# Reading a minibinder interface on a Vibrio Hpt domain

The target was an Hpt domain-containing protein from Vibrio alfacsensis: MSDEGVTKMIKTWIKRLWTTNNVEDRPQANSHKKESDVMESKNDYLINHDTIDQIVKDTSIEILPLLIENYLEEATLRSDNILKALDKQDFETLEFEAHTLGSTSLAMGATGLGLLARKIETACLNGTPTKALEHRMEFQQLAEQSKLAFSKILEQAKTE

The starting design was a 74-residue, two-helix minibinder: QNRRFKYKIYFSRFWERVFRRFLGFVFKKMEEAEEKGDEEELEEIEELYERILRFFERMSERSFDYYMERMLDQ

Co-folded model of the target and the binder:
């Protein structure tokens, strides 16, 4: 099926959903569930599982492989660019790439990688960009560890 | 500053890409449900789409109308 044919079909489905959403008698999920709280949250520095659990709760388990695949693509691109910018001492590029990786990593629960990217960005913003160079080794190792951790979740999701 | 504008544009590109790929997933599920004549499944897929749309709006700070305009013009 051509891309044009797919786009037209998606537009038709979306129009149908739009019409349905304007009908007042449509059921609305507004439940307030009393939380059986976990007394203690166990967060991994590589992956914040509470963040992943909330994403699944807000969407569905079926979207999770799609999200992780796209995050791995993004994280790979941004981390490669960060390492190149560190080696070239291209602090303008470094600030941009560290900001972008930090934002997406924290949103996806890659806590360690996101926080380190924030430190690198902050060094660039605070007029001490050469301090970002001190993180080069740590960043390379953490980026590899974070990508492997997310890849393992993806592999598990693709198998039973 | 120029920097703030540039960062805002690039921040949303990740979520926009994910949203586009998600629409392909939803279409496939709807197509399969239609072939089976499973109206209950179609309704569940529509509810899933609405939840995920709200999720992408929150993460990208972009509205449904913004995404639809960019997708429909392609």
């Amino acid at each position: 099926m051509s891309d044009e044919g797919v786009t037209k079909m998606i537009k038709t489905w979306i129009k149908r959903l739009w019409t349905t959403n304007n009908v007042e008698d449509r059921p609305q999920a507004n439940s307030h569930k009393k939380e059986s709280d976990v007394m203690e949250s166990k967060n991994d520095y590589l992956i914040n599982h509470d963040t992943i659990d909330q994403i699944v709760k807000d969407t569905s388990i079926e979207i999770l492989p799609l999200l992780i695949e796209n995050y791995l693509e993004e994280a790979t691109l941004r981390s490669d660019n960060i390492l190149k910018a560190l080696d070239k001492q291209d602090f303008e590029t470094l600030e941009f790439e560290a900001h972008t990786l930090g934002s997406t990593s924290l949103a996806m629960g890659a806590t360690g990688l996101g926080l380190l990217a924030r430190k690198i960005e902050t060094a660039c913003l605070n007029g001490t960009p050469t301090k970002a160079l001190e993180h080069r080794m740590e960043f390379q190792q953490l980026a590899e560890q974070s990508k492997l951790a997310f890849s393992k979740i993806l592999e598990q999701a693709k198998t039973e | 500053q120029n920097r703030r504008f540039k960062y805002k544009i690039y921040f949303s590109r990740f979520w926009e890409r994910v949203f586009r790929r998600f629409l392909g997933f939803v279409f496939k599920k709807m197509e399969e449900a239609e072939e089976k004549g499973d109206e209950e499944e179609l309704e569940e897929i529509e509810e899933l789409y609405e939840r995920i749309l709200r999720f992408f709006e929150r993460m990208s700070e972009r509205s449904f109308d913004y995404y639809m305009e960019r997708m429909l013009d392609q």

The site was largely helical. The binder's first helix ran from target Glu95 and Phe96, past Asn70 and Glu74, to a hydrophobic patch around Ile63 and Leu66. Its second helix lay against target Ile55, Asp58 and Thr59, and both helices reached the target's N-terminal region. All structures here were modeled, so read every effect on binding as a prediction rather than a measurement.

## Round 1: K6V/L48V/I52L

As a set, K6V/L48V/I52L may well bind the target less tightly than the starting design. Binder Lys6 had rested against target Phe96, which the shorter valine only grazed. Position 48 stayed marginal, Leu52 kept isoleucine's contacts with target Thr59 and Ile63, and the binder moved somewhat. Lost coverage of Phe96 was a possible cause, though no substitution was isolated. The starting design remained the current lead.

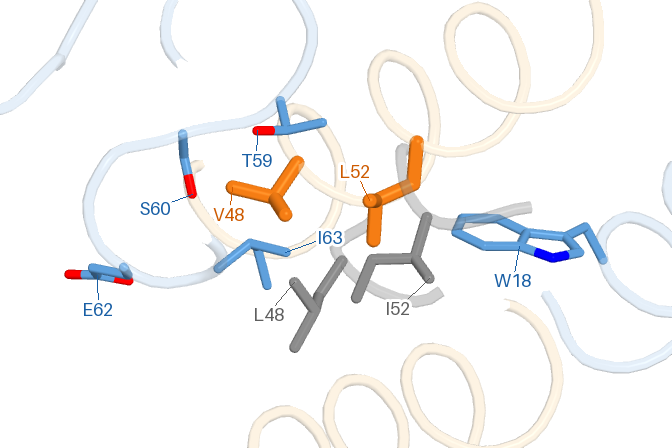
I52L and L48V near target Thr59, Ser60, Glu62 and Ile63, with old side chains gray, new ones orange and target residues blue. Each close-up shows one of several predicted models, with close polar atoms joined by dashes; some don't hold up in repeat predictions, and the text doesn't count them.

## Round 2: M30I

Variant M30I behaved in the model as a binder equivalent to the current lead. Methionine and isoleucine both leaned on target Trp13, suggesting that either hydrophobic shape suited the indole ring. The binder settled a little differently and its Tyr7 left target Phe96. The substitution was not kept.

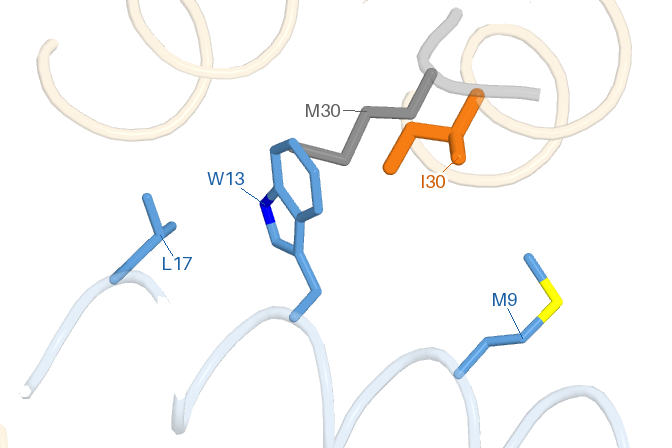
M30I beside target Met9, Trp13 and Leu17.

## Round 3: Y7Q/V18A/R51K

For Y7Q/V18A/R51K against the target, the prediction was favorable. Binder Arg51 had hydrogen-bonded to the backbone of target Thr59. Lys51 bonded to the backbones of both Lys57 and Thr59 and lay along Asp58 and Thr59, a good setting for an amine that can donate to exposed carbonyls.

Binder Ala18 still touched target Asn70, and its smaller size may have let the helix reseat. Binder Phe14 gained a backbone hydrogen bond to Asn70 and contact with Met108, while binder Phe25 reached Leu66. In exchange, binder Arg21 lost its hydrogen bond to Asn70, and Gln7 kept only target His99, giving up Glu95 and Phe96. The credit could not be divided, and all three substitutions entered the current lead.

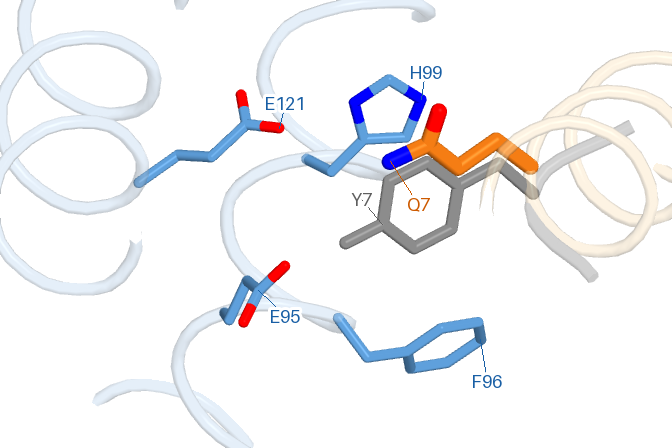
Y7Q among target Glu95, Phe96, His99 and Glu121.

## Round 4: F11E

The predicted effect of F11E on binding was neutral. Binder Phe11 had covered target Ser103, Thr104 and Ala107. In a slightly altered pose, glutamate kept Ser103 and hydrogen-bonded to His99, so a polar interaction may have offset the lost ring on this fairly polar surface. Phe11 stayed.

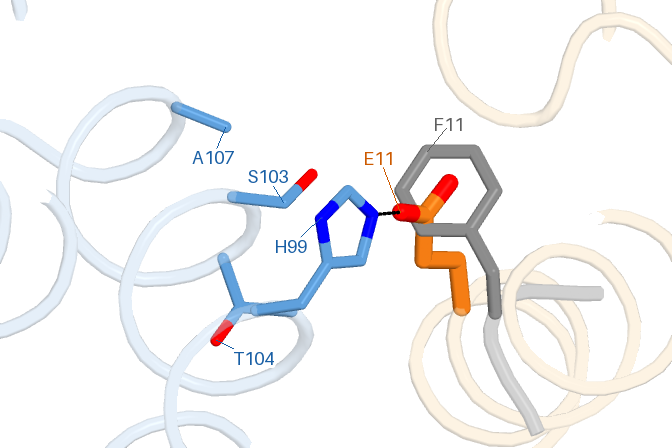
F11E with target His99, Ser103, Thr104 and Ala107.

## Round 5: F19M/R21Q/F64G

The computed binding verdict for F19M/R21Q/F64G was much worsened, and the binder adopted a different pose. Binder Arg21 had lain against target Glu69 and Asn70 and formed a salt bridge with Glu73, whereas neutral glutamine offered only a hydrogen bond to Asn70. Binder Met19 found target Ile10 and Trp13, where phenylalanine had made no lasting contact.

Neither Phe64 nor Gly64 held on to the target, but glycine tends to destabilize helices. A weakened scaffold and the missing charge pair were both plausible causes. The set was discarded.

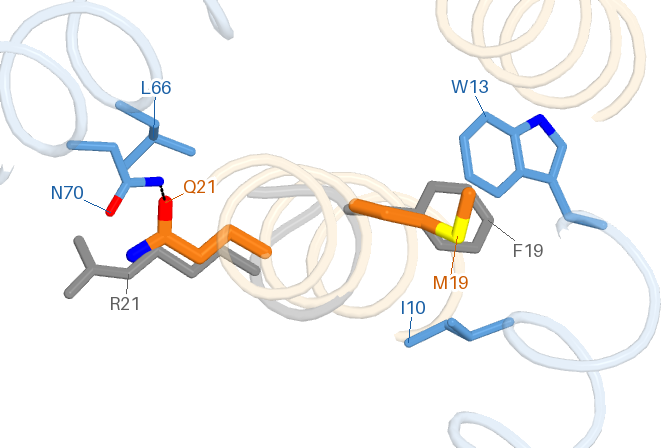
R21Q and F19M with target Ile10, Trp13, Leu66 and Asn70, the old binder overlaid on the new pose.

## Round 6: Y10A

Taken alone, the Y10A variant may well bind the target more tightly than the current lead. Alanine preserved the contact that binder Tyr10 had made with target Phe96. Elsewhere, binder Arg3 came to rest against target Glu95, and binder Met59 reached Ala107. A methyl group apparently sufficed here, and removing the ring may have eased crowding while favoring the helix. Y10A was carried forward.

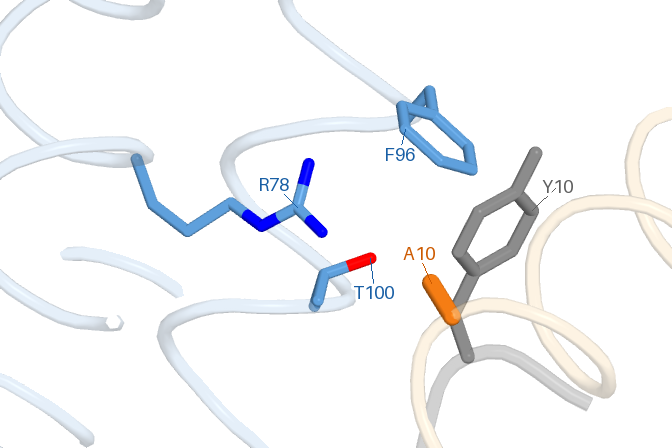
Y10A beside target Arg78, Phe96 and Thr100.

## Round 7: Y67K

Variant Y67K behaved as a compromised binder in the prediction. Neither side chain at binder position 67 touched the target consistently, so direct contacts did not explain this. The binder moved, its Met59 leaving target Ala107 and its Phe19 meeting Trp13, which hinted at an indirect effect through the scaffold. Tyr67 was retained.

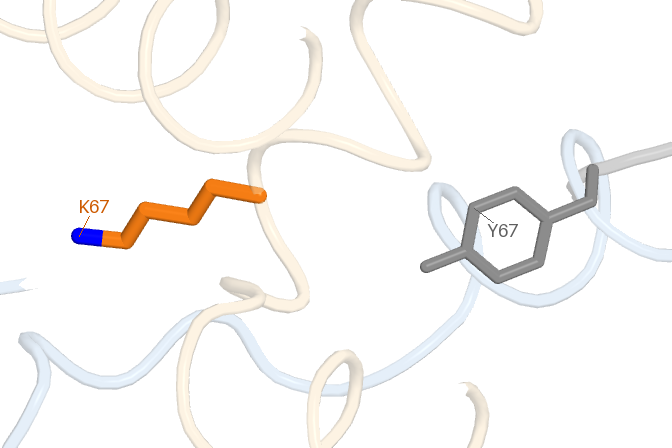
Y67K, with the old binder overlaid on the new pose and no target residue near enough to draw.

## Round 8: F11V

For F11V against the target, the model showed essentially no effect. Valine touched target Thr100 in place of Ser103 and Thr104. Binder Trp15 picked up target Ala107 as binder Met59 lost it, and binder Phe55 left target Leu67. As with glutamate, the interface seemed able to absorb the loss of the ring. The current lead was unchanged.

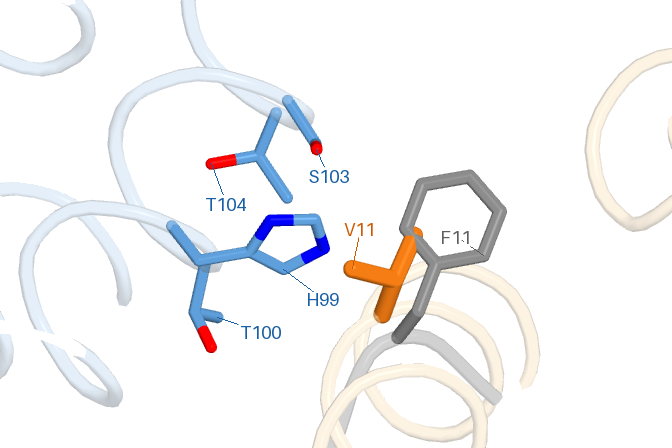
F11V near target His99, Thr100, Ser103 and Thr104.

## Round 9: Q7Y/F22M/F25Y

The computed effect of Q7Y/F22M/F25Y on binding was positive. Restoring binder Tyr7 recovered the hydrogen bond to target Glu95 while keeping the Phe96 and His99 contacts that glutamine had by then. Binder Phe22 had touched only target Ile63, but flexible methionine also reached Leu67, plausibly fitting the aliphatic patch better.

Binder Tyr25 kept phenylalanine's contacts with target Glu62, Ile63 and Leu66. On the binder's second helix, Leu48 took over target Thr59 from Ile52, and Phe56 left Leu67. No single substitution could claim the gain, and the trio became part of the current lead.

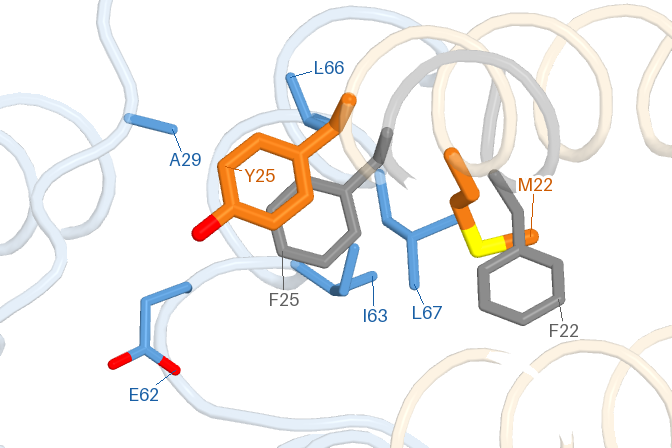
F25Y and F22M against target Glu62, Ile63, Leu66 and Leu67.

## Round 10: R3F/F27A/F55M

The predicted binding verdict for R3F/F27A/F55M was worsened. Binder Phe3 touched target Glu92 but could not replace arginine's salt bridge with Glu95. Binder Phe27 had covered target Ile14 and Lys15, while alanine only brushed Ile14. Binder Met55 kept target Thr59 and Leu67 but lost Ile55 and Asp58. As the binder repositioned, its Lys51 also lost the backbone bond to Thr59. Any of these losses could have mattered, and the set was dropped.

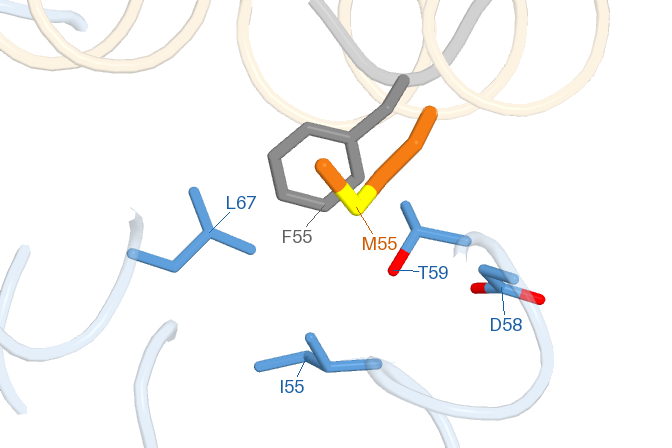
F55M with target Ile55, Asp58, Thr59 and Leu67.

## Round 11: K28R

Taken alone, the K28R variant may well bind the target about as tightly as the current lead. Binder Lys28 had no persistent partner, and the longer arginine reached target Met9 with the same charge. That peripheral contact apparently added little, so Lys28 stayed.

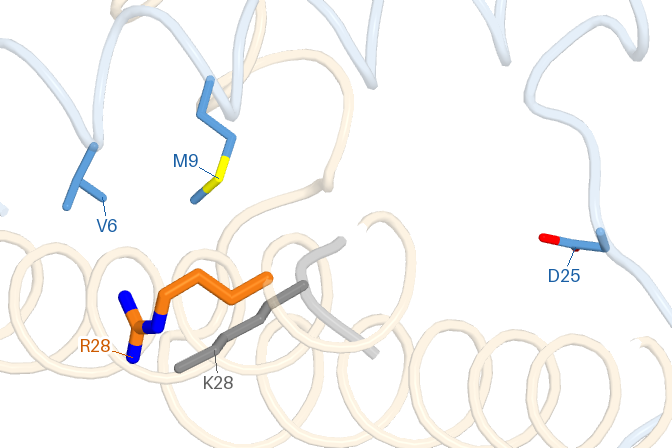
K28R near target Val6, Met9 and Asp25.

## Round 12: F11L

Variant F11L was modeled as a binder equivalent to the current lead. Leucine kept target Ser103 and exchanged Thr104 for Thr100, while a small repositioning brought binder Trp15 onto target Ala107. With glutamate and valine also tolerated, position 11 looked permissive. Leucine was not adopted.

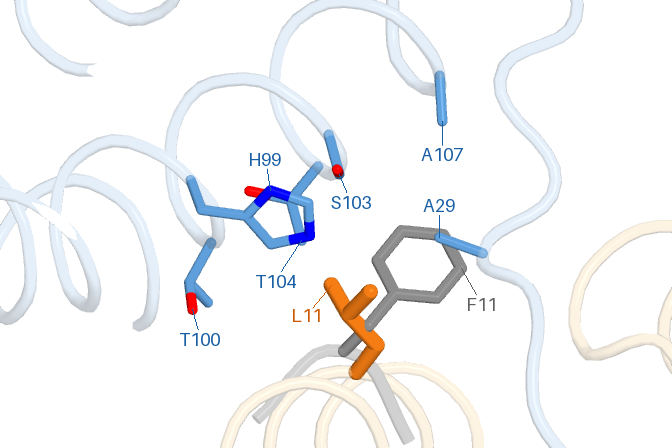
F11L among target His99, Thr100, Ser103, Thr104 and Ala107.

## Round 13: I52V

For I52V against the target, no real effect was predicted. Valine, also beta-branched but one carbon smaller, preserved the contact with target Ile63, so that carbon seemed dispensable. Binder Arg20, Met71 and Leu72 gained contacts with target Asp3, Lys11 and Lys15, respectively, without evident benefit. Ile52 remained.

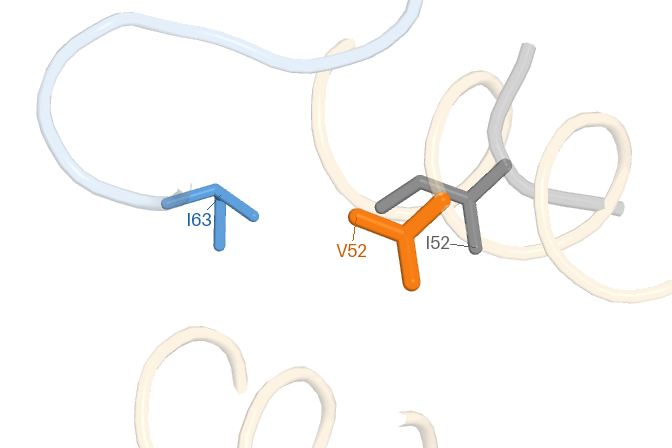
I52V next to target Ile63.

## Round 14: Y25F/R58W/M59V

The modeled effect of Y25F/R58W/M59V on binding was negative. Binder Trp58 gave up arginine's salt bridge with target Asp58 and touched Gln28 instead. Binder Val59, shorter and less helix-friendly than methionine, no longer reached target Ala107. The binder also moved, and its Phe27 left target Ile14. Since Phe25 kept all of tyrosine's partners, positions 58 and 59 were the likelier, though unproven, causes. None of the three was kept.

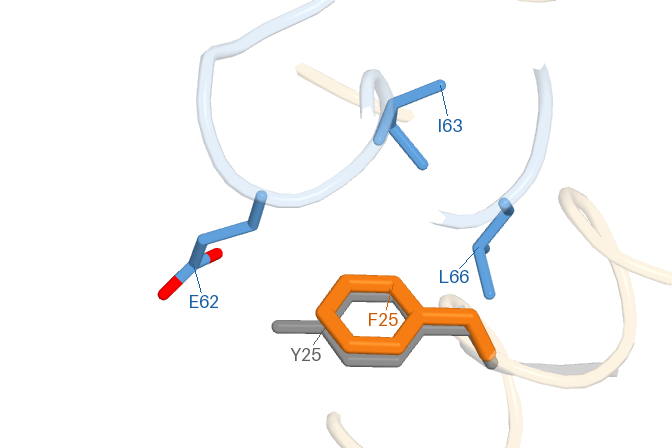
Y25F with target Glu62, Ile63 and Leu66, the old binder overlaid on the new pose.

## Round 15: F14Y

The computed binding verdict for F14Y was steady. Tyrosine kept the backbone hydrogen bond to target Asn70 and the ring contacts with Asn70, Tyr71, Glu74 and Thr104, but lost Met108. With a small change of pose, binder Arg3 lay less closely against target Glu95 and binder Phe27 left Ile14. The hydroxyl seemed tolerated but unhelpful, and Phe14 stayed.

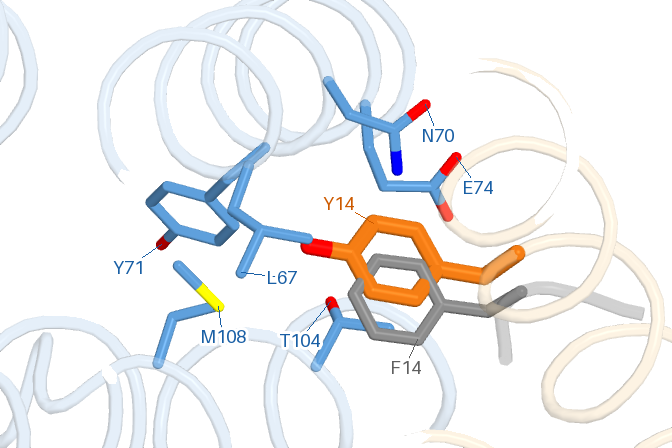
F14Y surrounded by target Asn70, Tyr71, Glu74, Thr104 and Met108.

## Round 16: R17H/R20N/K51V

Together, R17H/R20N/K51V may well bind the target less tightly than the current lead. Binder His17 lost arginine's salt bridge with target Glu74 and only skimmed Asn70, while Asn20 gave up a marginal contact with target Asn21. Binder Val51 still touched target Thr59 but had no amine for the backbone hydrogen bonds.

The binder resettled, with its Tyr25, Leu48 and Phe55 each losing a contact, although its Arg21 gained a salt bridge with target Glu69. Stripping positive charge from opposite an acidic surface was a plausible explanation. The current lead stood.

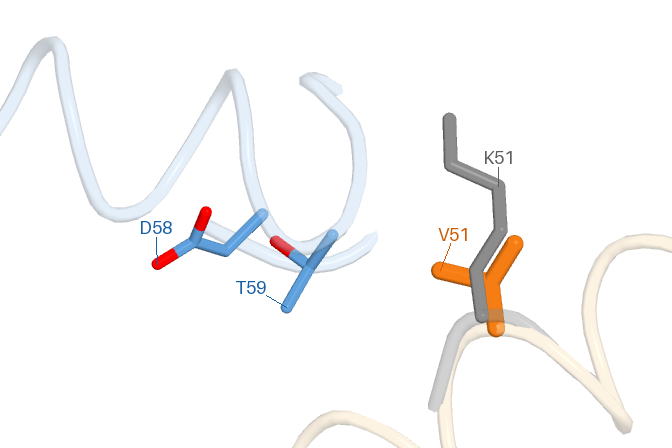
K51V beside target Asp58 and Thr59, the old binder overlaid on the new pose.

## Round 17: G24R

Variant G24R was predicted to behave much like the current lead. Arginine lay against target Trp18, which glycine had scarcely reached. Binder Arg21 also paired with target Glu69, and binder Leu23 and Met30 met Ile14 and Ile10. These extra contacts brought no clear gain, and Gly24 was retained.

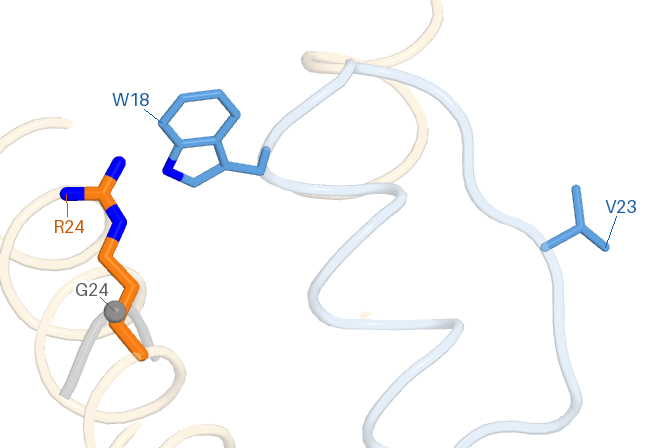
G24R near target Trp18 and Val23.

## What this target wants

The best design came from round 9 and had this sequence: QNRRFKYKIAFSRFWERAFRRMLGYVFKKMEEAEEKGDEEELEEIEELYEKILRFFERMSERSFDYYMERMLDQ

It carried Y10A, V18A, F22M, F25Y and R51K, with Tyr7 restored. It was predicted to bind far better than the starting design, with a confidently modeled interface.

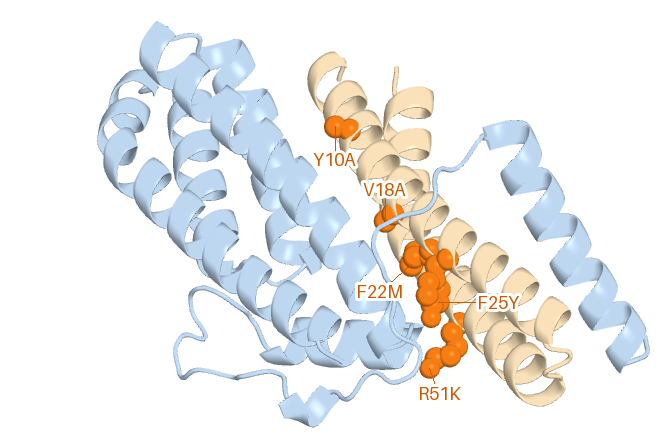
The final complex, with the target pale blue, the binder pale orange and side chains that differ from the start as orange spheres.

The predictions favored a hydrophobic center: an aromatic ring at binder position 14 against target Tyr71 and Thr104, and Met22, Tyr25, Leu48, Ile52 and Phe55 over the target patch of Thr59, Ile63, Leu66 and Leu67. They favored alanine at binder position 10 against target Phe96, the only gain traced to a single substitution. Binder Ala18 beside target Asn70 and binder Tyr7 bonding to Glu95 each arrived as part of a favorable group.

Around that center, the models favored long, positive side chains. Binder Arg3, Arg17, Arg21 and Arg58 paired with target Glu95, Glu74, Glu73 and Asp58, respectively, and binder Lys51 bonded to the backbone of Lys57 and Thr59. Every variant that removed one of these charges was predicted to bind worse, though each carried other substitutions too.

Binder position 11 was permissive, and the single substitutions at 24, 28, 30 and 52 made little predicted difference. The predictions argued against losing the charge pairs, restoring bulk at position 10 and, less certainly, trimming Phe27 or Phe55. They also cautioned against treating a residue as free to change just because it, like binder Tyr67, did not touch the target.